# Fitting an antibody to a MafI family immunity protein

How should an antibody cover a surface where charged groups lie beside aromatic rings? Burying a charge costs hydration energy unless a partner compensates, while rings generally benefit from close packing. This site on a MafI family immunity protein from Alteromonadales presents both, spread over helices and loops rich in acidic residues.

The target sequence is: MSTTEKWKLISEELLAAYKLLPSDIKESDFGYSKEDFLHYLSVNELRLAMEELDGVMENNISPGVLFWEHMINAANLMNRPEHATKYERFKIAT

The starting antibody Fv is: VH: QVQLVQSGAEVKKPGASVKVSCKASGYNFTEYAMNWVRQAPGQGLEWMGDISPDDDDTQYDKKFQGRVTMTRDTSISTAYMELSRLRSDDTAVYYCARARMGRFRKRYMDVWGQGTTVTVSS VL: DIQMTQSPSFLSASVGDRVTITCRASQGVITKLAWYQQKPEKAPKRLIYAASRLDSGVPSRFSGSGSGTEFTLTISSLQPEDFATYYCQQSYSEFLTFGQGTKLEIK

Predicted complex (target, then binder):
């Protein structure tokens, strides 16, 4: 799989997670936002996009198992096992 | 009361190493990342790196990569920064500063230690 | 690395003046920017995070604005205790950087 193909798959997973967000979101204490997620995604800062999206949910109830499955897939495609492990815990706690 | 208390001043010769400690109290140590920032005399703030308190994930500024090691001991709520192969231009005050943690690394430092003066001279 | 450039580097002003300090980033950082105050012989103190959000306990005379590459810190009515050096810091990238600082002296 080419690097460009991998980045596309990661972007698709993160966008799929984004689409599962509830319509009303309690604001992050640290300035994480949907807008900043889309910005990071648009400039191909995929790790920062993933971390931003995670942070958007910090004051909110879990968006569900499917959300965390997409986040785990993105983390694994990036070869980031620490992120994947934490997201597995959040999925299980859901 | 949230506090970060750092180890005392150090005087070192060029080529030596220094290890600065930062003991945290008044909060859950594993909920905050620890950053290290230095300030040479009369100069501005320079970020050195950070360490996540719940694993060994570290980020080091390129300037210090290969010379700095950041560690922690969660059993005593203490973070450490070790800088090796010291030069005279490493003379500075070294600060620890926590960043409030969400699900991952926080990037705004809210509580700072008092600073540790490290002097490197021959 | 994202370079952060503050202006002015040095500012002298009177009690009651409105003071504005500018921070410019070498690339866009959206609103991922903080402002710190440092008094002589003291550790820095956070004033503002996310470009415009005032930290708890910080007087309302302090405000921050901007996005992208241009940011300002404003003190609407300078007080004697505001004598300090002020730093901006970007948190956009995984490698944090500070501006060189602005030293504010009260006449």
């Amino acid at each position: 799989m080419s690097t460009t193909e991998k980045w596309k798959l990661i972007s698709e997973e993160l966008l799929a997670a984004y689409k599962l967000l509830p319509s009303d979101i309690k604001e992050s204490d640290f300035g994480y936002s949907k807008e900043d997620f889309l910005h990071y995604l648009s400039v191909n800062e995929l790790r920062l996009a993933m971390e931003e999206l995670d942070g958007v949910m910090e004051n909110n109830i879990s968006p569900g198992v499917l959300f965390w499955e997409h986040m785990i897939n993105a983390a694994n495609l990036m070869n980031r096992p620490e992120h994947a492990t934490k997201y597995e815990r959040f999925k299980i706690a859901t | 009361q949230v506090q970060l208390v750092q180890s005392g001043a150090e005087v070192k010769k060029p080529g030596a190493s220094v290890k600065v400690s930062c003991k945290a109290s008044g909060y859950n140590f594993t909920e905050y990342a620890m950053n290290w920032v230095r300030q040479a005399p009369g100069q501005g703030l320079e970020w050195m790196g950070d360490i996540s308190p719940d694993d060994d994930d570290t980020q080091y500024d390129k300037k210090f990569q290969g010379r700095v090691t950041m560690t922690r001991d969660t059993s005593i709520s203490t973070a450490y920064m070790e800088l090796s192969r010291l030069r005279s231009d490493d003379t500075a005050v070294y600060y620890c500063a926590r960043a409030r943690m969400g699900r991952f690394r926080k990037r705004y430092m809210d509580v700072w230690g008092q600073g540790t003066t490290v002097t490197v001279s021959s | 690395d994202i370079q952060m450039t503050q202006s002015p580097s040095f500012l002298s002003a009177s009690v009651g003046d409105r003071v504005t300090i500018t921070c410019r980033a070498s690339q866009g950082v959206i609103t991922k920017l903080a402002w710190y105050q440092q008094k002589p012989e003291k550790a820095p103190k956070r004033l503002i995070y996310a470009a415009s959000r005032l930290d708890s306990g910080v007087p309302s005379r302090f405000s921050g604005s901007g996005s992208g590459t241009e940011f300002t810190l404003t003190i609407s009515s300078l007080q004697p205790e505001d004598f300090a050096t002020y730093y901006c810091q970007q948190s956009y990238s995984e490698f944090l950087t500070f501006g060189q600082g602005t030293k504010l002296e009260i006449k």

All structures and binding effects here are computed predictions, not measurements. Binder residues carry H: or L: for the heavy or light chain, and unprefixed residues belong to the target. Numbering is sequential along each chain rather than by an antibody scheme. Each candidate is made from, and compared with, the best design so far, called the working design.

## The heavy-chain loops and CDR-L3

Problem 1. What does H:Gly102Tyr + L:Glu94Asp do in CDR-H3 and CDR-L3?

Solution. The pair is predicted to be beneficial and enters the working design. Where glycine has no lasting contact, H:Tyr102 lies against Phe30, Tyr32, Gly55 and Glu58. The shorter L:Asp94 keeps the salt bridge to Arg47. Added packing is a plausible cause, but neither swap is tested alone.

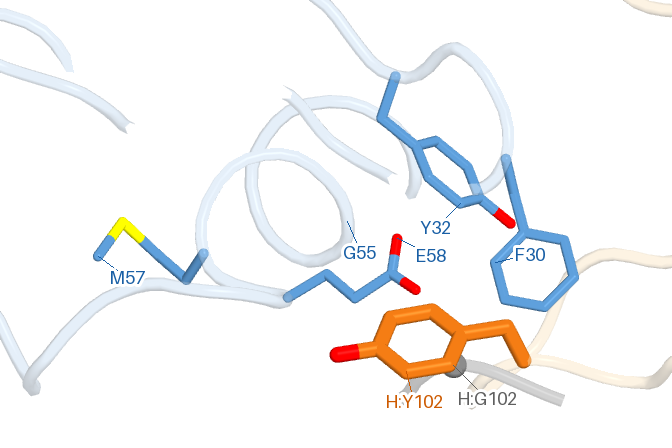
H:Gly102Tyr is shown near Phe30, Tyr32, Gly55 and Glu58, with the old side chain gray, the new one orange and target residues blue. Only one of the repeated predictions is pictured each time, with dashes for its possible hydrogen bonds; some don't hold up in repeat predictions, and the text doesn't count them.

Problem 2. How does H:Asp55Tyr + H:Phe104Tyr, in CDR-H2 and CDR-H3, fare?

Solution. The modelled interaction gets much weaker. H:Tyr55 replaces a like-charge approach to Glu82 with packing. However, H:Phe104 nestles among Glu51, Glu82, His83, Lys86 and Tyr87, and H:Tyr104 holds no stable contact. The extra hydroxyl may fit poorly, though the pairing leaves the cause uncertain.

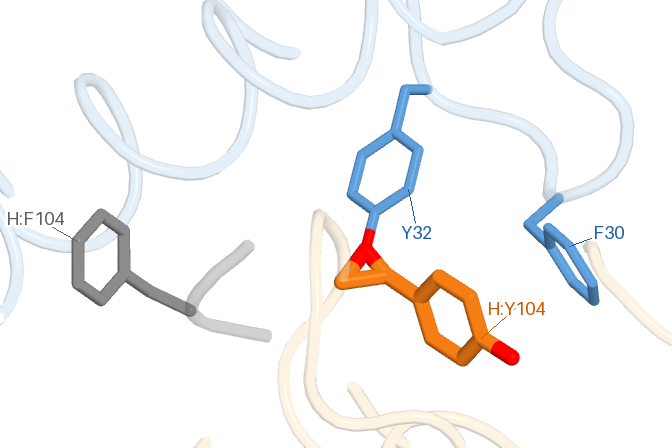
H:Phe104Tyr is shown with Phe30 and Tyr32, with the old binder overlaid on the new pose.

Problem 3. What happens with H:Phe104Leu alone?

Solution. Predicted affinity decreases sharply. Of the ring's partners, leucine retains only His83, and new packing of framework residue L:Tyr49 against Asp29 and Phe30 does not compensate. Hydrophobicity alone seems insufficient without phenylalanine's reach and flat shape.

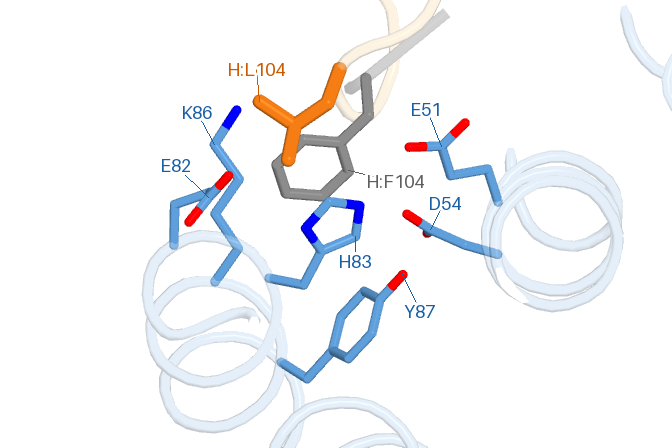
H:Phe104Leu is shown with Glu51, Glu82, His83, Lys86 and Tyr87.

Problem 4. Farther along CDR-H3, what is the effect of H:Arg107Ala?

Solution. The swap is predicted to diminish binding. Alanine touches Phe30 but gives up the salt bridge to Glu52. Nearby, H:Arg105 loses its bridge to Glu51 and gains a hydrogen bond to Tyr40. A methyl group probably offers too little in exchange for the long side chain.

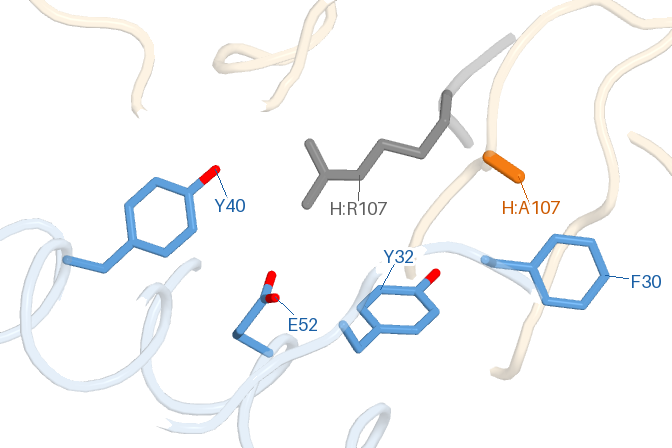
H:Arg107Ala is shown with Phe30, Tyr32, Tyr40 and Glu52.

Problem 5. How does the working design respond to H:Phe104Pro?

Solution. This candidate is predicted to be strongly deleterious. Proline makes no persistent target contact, and H:Tyr102 also comes away from Phe30, Tyr32 and Gly55. Besides removing the aromatic ring, proline may force the loop into a different shape.

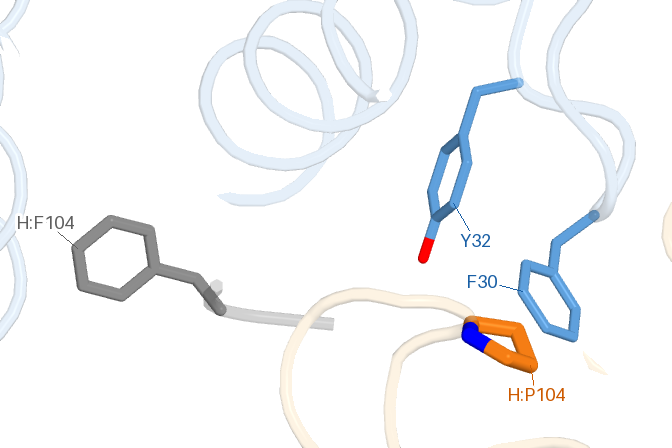
H:Phe104Pro is shown with Phe30 and Tyr32, with the old binder overlaid on the new pose.

Problem 6. What follows from H:Arg105Asn, one position along?

Solution. The modelled interaction gets weaker. Arginine rests against Tyr32 and Glu51, forming a salt bridge with the latter. Asparagine packs and hydrogen-bonds only with Tyr32, while L:Tyr49 gains contact with Phe30. The shorter, neutral side chain apparently cannot span both of arginine's partners.

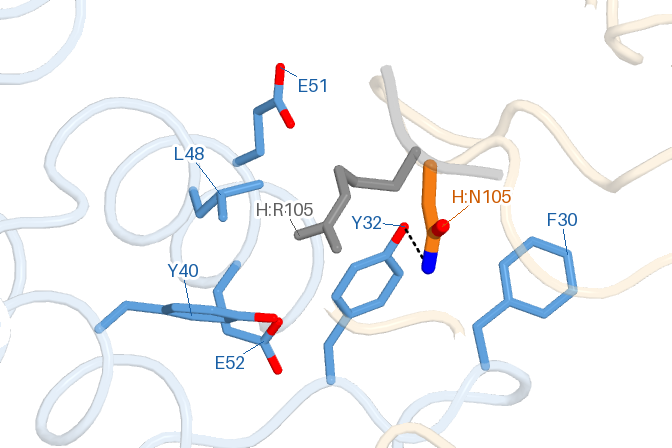
H:Arg105Asn is shown with Tyr32, Tyr40, Leu48 and Glu51.

Problem 7. What does H:Asp55Ser + H:Arg103Lys do across CDR-H2 and CDR-H3?

Solution. Predicted affinity decreases. Serine removes an acid near Glu82, but H:Asp57 now approaches that residue instead. Lysine keeps arginine's packing against Asp54 and Phe90 without its salt bridge or hydrogen bond to Asp54, and H:Tyr102 loses Phe30. The effects of the two swaps cannot be separated.

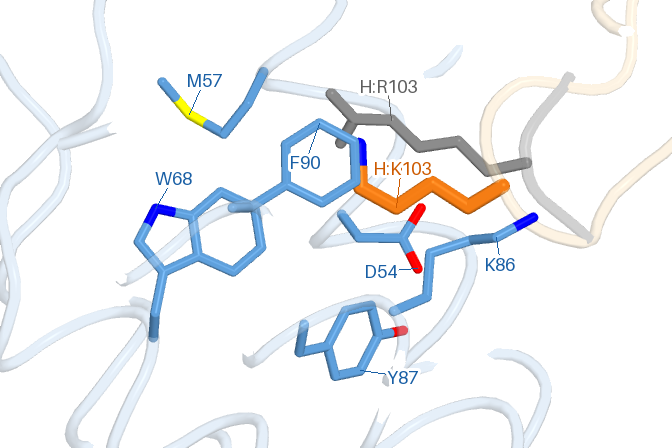
H:Arg103Lys is shown with Asp54, Lys86, Tyr87 and Phe90.

Problem 8. How does H:Tyr102Asn + L:Tyr92Asp, in CDR-H3 and CDR-L3, turn out?

Solution. The pair is predicted to diminish binding greatly, and the complex cannot be placed reliably. It removes the packing ring of H:Tyr102 along with L:Tyr92, which lies against and hydrogen-bonds to His39 and Tyr40. Lost aromatic surface is a reasonable explanation, but there are no trustworthy new contacts to check.

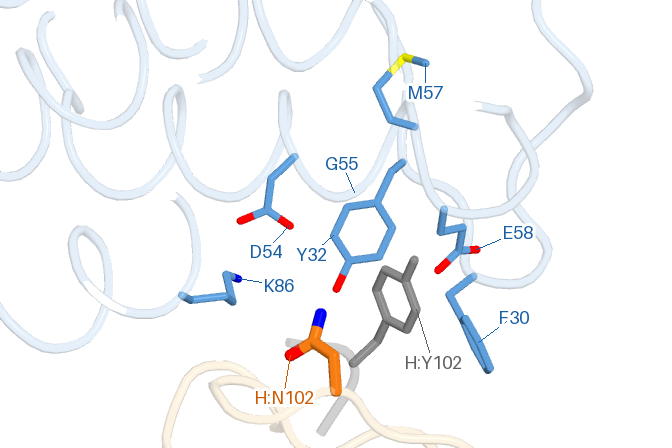
H:Tyr102Asn is shown with Phe30, Tyr32, Gly55 and Glu58.

## CDR-L3 beside Arg47 and Leu48

Problem 9. What is the effect of L:Ser93Asn?

Solution. The swap is predicted to boost binding and joins the working design. Both serine and asparagine only graze Leu48, so the contacts do not explain the gain.

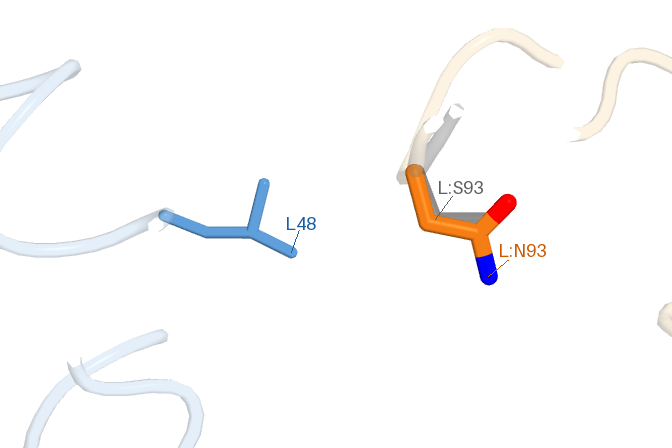
L:Ser93Asn is shown with Leu48.

Problem 10. Next door, how does L:Asp94Trp fare?

Solution. It is predicted to be deleterious. Tryptophan covers Arg47 and Leu48 and hydrogen-bonds to Glu51, but the salt bridge to Arg47 disappears. So do the H:Arg105 bridge to Glu51 and a hydrogen bond from L:Thr31 to Asp36. Charge pairing seems to suit this spot better than bulk.

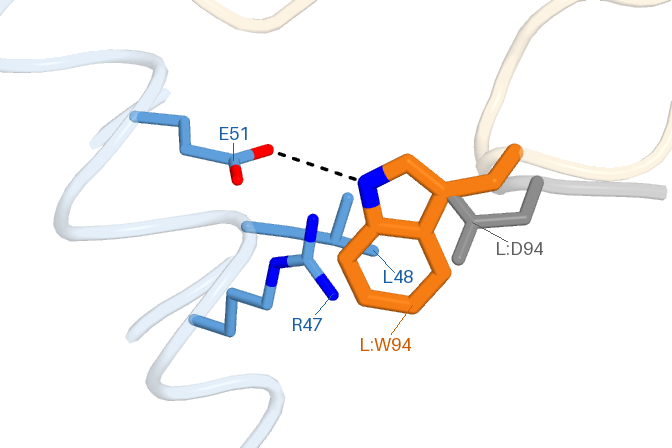
L:Asp94Trp is shown with Arg47, Leu48 and Glu51.

## CDR-H3 and the neighbouring light-chain loops

Problem 11. What does H:Arg103Ala do?

Solution. Predicted affinity increases, and the swap is carried forward. Alanine gives up the Asp54 salt bridge and Phe90 contact, sitting against Tyr32 and Asp54. H:Arg105 gains packing with Leu48 and no longer crowds the like-charged Arg47, although H:Phe104 loses Tyr87. A small residue may let the loop settle more comfortably, outweighing a salt bridge.

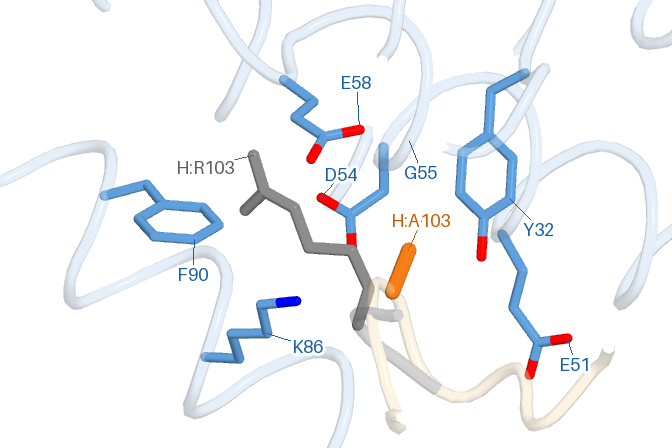
H:Arg103Ala is shown with Tyr32, Asp54 and Phe90.

Problem 12. In CDR-L1, what comes of L:Ile30Leu?

Solution. The swap is predicted to be neutral, so isoleucine stays. Both isomers lie against Asp36, His39 and Tyr40, suggesting that this helical surface accepts either branching pattern.

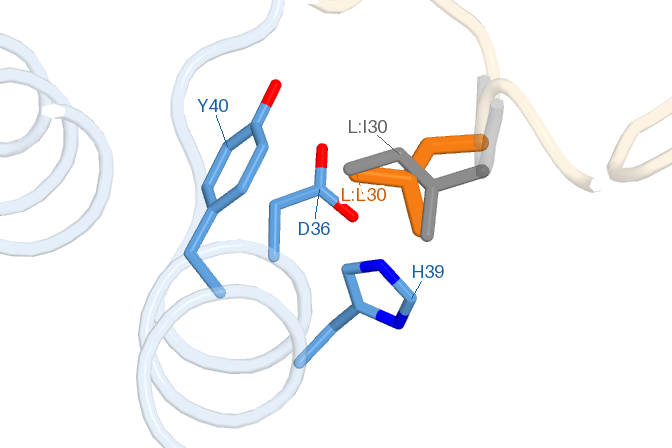
L:Ile30Leu is shown with Asp36, His39 and Tyr40.

Problem 13. In CDR-L3, how does L:Ser91Gly fare?

Solution. The modelled interaction gets weaker. Neither residue consistently touches the target, yet CDR-H3 contacts shift. H:Ala103 and H:Arg107 lose Tyr32, H:Ala103 picks up Lys86 and Phe90, and H:Tyr102 meets Asp54. Serine may support the loop arrangement indirectly.

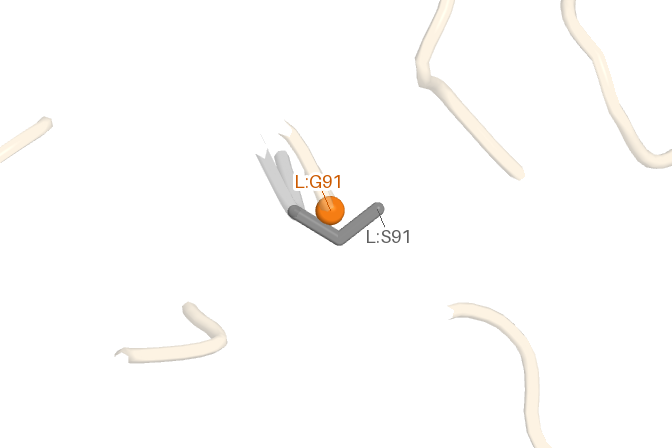
L:Ser91Gly is shown, with no target residue close enough to draw.

Problem 14. Back in CDR-H3, what happens with H:Ala103Gly?

Solution. It is predicted to diminish binding. Packing against Tyr32 and Asp54 gives way to a backbone hydrogen bond to Lys86. Neighbours gain contacts with Met57, Tyr87 and Tyr32, but H:Arg105 loses its Glu51 salt bridge. Alanine's methyl probably supplies both useful packing and backbone restraint.

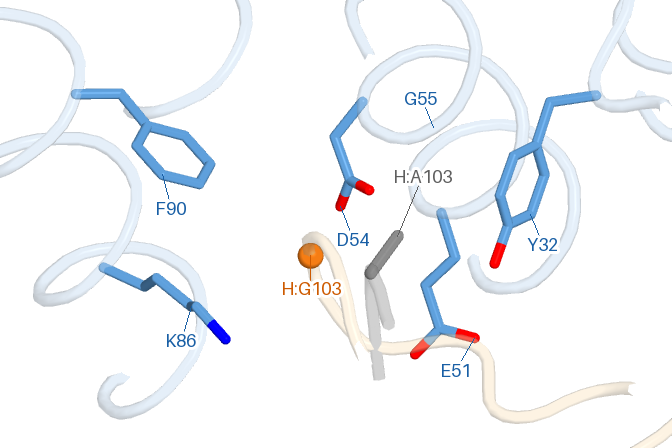
H:Ala103Gly is shown with Tyr32, Asp54 and Lys86.

Problem 15. Near the start of CDR-H3, what does H:Arg100Pro do?

Solution. Predicted affinity is about unchanged, and arginine is retained. Proline loses the contact with Phe30, and H:Arg107 loses its salt bridge to Glu52. Either these contacts contribute little here or proline's rigidity offsets their loss.

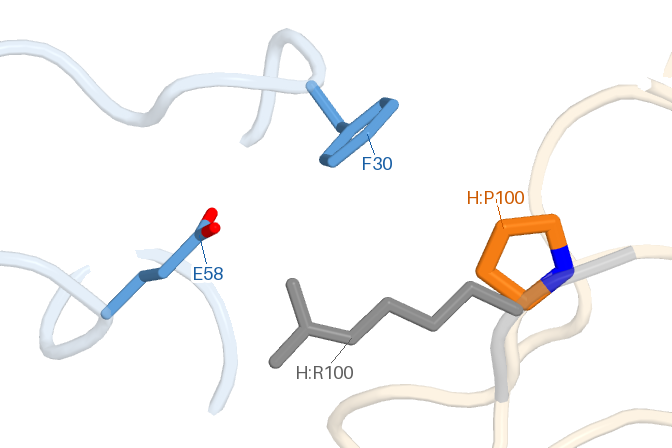
H:Arg100Pro is shown with Phe30 and Glu58.

Problem 16. How does CDR-L3 respond to L:Tyr92Trp?

Solution. This candidate is predicted to be neutral and is not adopted. Tryptophan preserves packing against His39 and Tyr40 and the backbone hydrogen bond to Tyr40. It trades the His39 hydrogen bond for contact with Val43, while H:Arg105 again nears Arg47. Either ring appears to serve.

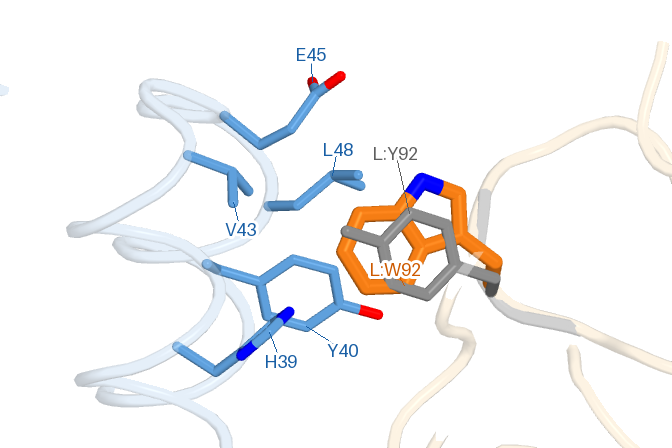
L:Tyr92Trp is shown with His39, Tyr40 and Val43.

Problem 17. What is the effect of H:Arg107Leu in CDR-H3?

Solution. The modelled interaction gets stronger, and leucine enters the working design. It keeps Tyr32 and adds Phe30 at the expense of the Glu52 salt bridge. H:Tyr108 and L:Tyr49 also close around Phe30, and H:Arg100 pairs with Asp29. Meanwhile, H:Arg105 loses its Glu51 bridge, and L:Lys32 loses its Gly31 hydrogen bond and Asp36 packing. Given the alanine result, the likely advantage is a nonpolar side chain large enough to reach both rings.

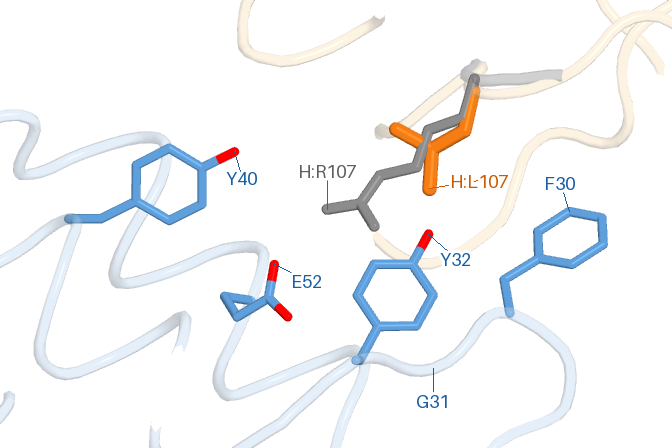
H:Arg107Leu is shown with Phe30, Tyr32 and Glu52.

Problem 18. What does H:Tyr102Gly + L:Phe95Ala do in CDR-H3 and CDR-L3?

Solution. Predicted affinity decreases. Glycine keeps the backbone hydrogen bond to Tyr32 but loses Gly55 and Glu58. H:Leu107 leaves Phe30 and H:Arg100 parts from Asp29, and new contacts with Lys86 and Phe90 do not compensate. Neither L:Phe95 nor its replacement steadily contacts the target, but a structural role is possible, so either swap could contribute.

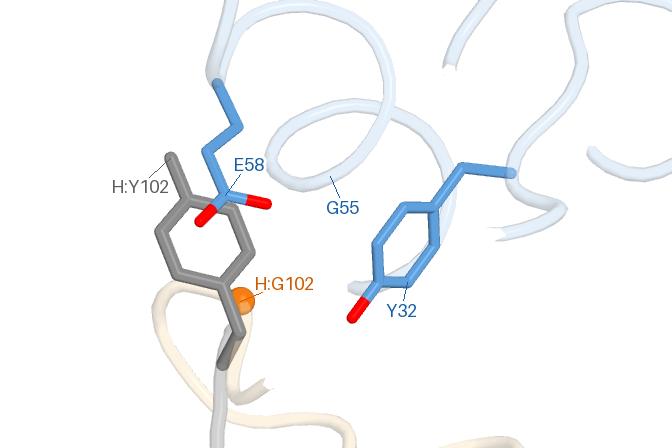
H:Tyr102Gly is shown with Tyr32, Gly55 and Glu58.

## The whole interface

The best design is candidate 17, carrying H:Gly102Tyr + H:Arg103Ala + H:Arg107Leu + L:Ser93Asn + L:Glu94Asp. Its modelled interaction is much stronger than that of the starting Fv, and its interface is predicted with confidence.

Its sequence is: VH: QVQLVQSGAEVKKPGASVKVSCKASGYNFTEYAMNWVRQAPGQGLEWMGDISPDDDDTQYDKKFQGRVTMTRDTSISTAYMELSRLRSDDTAVYYCARARMYAFRKLYMDVWGQGTTVTVSS VL: DIQMTQSPSFLSASVGDRVTITCRASQGVITKLAWYQQKPEKAPKRLIYAASRLDSGVPSRFSGSGSGTEFTLTISSLQPEDFATYYCQQSYNDFLTFGQGTKLEIK

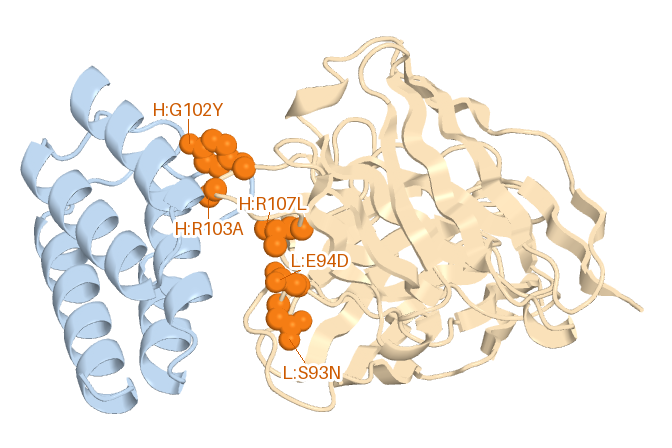
The final complex is shown with the target pale blue, the binder pale orange and side chains that differ from the start as orange spheres.

The predictions favor a CDR-H3 that fits closely by shape. H:Phe104, among Glu51, Glu82, His83, Lys86 and Tyr87, appears least replaceable, since every candidate that changes it suffers a large predicted loss. Around it, they favor leucine at H:107 against Phe30 and Tyr32, a long arginine at H:105, and alanine over arginine or glycine at H:103. Tyrosine at H:102 also looks useful, although all its evidence comes from paired swaps.

On the light chain, the predictions favor an aromatic residue at L:92 and accept either isoleucine or leucine at L:30, both positions facing His39 and Tyr40. They prefer aspartate to tryptophan at L:94 opposite Arg47, along with asparagine at L:93 and serine at L:91 for less visible reasons. L:Lys32 forms salt bridges with Asp36 and Glu52, and L:Arg53 with Glu27, though neither position is varied.

The changes to avoid, by these predictions, are altering H:Phe104, stripping away contacting rings, and introducing glycine into the loops at the positions tried. Nor do they support keeping every positive charge simply because the target is acidic: two salt-bridging arginines are better replaced by nonpolar side chains of suitable size.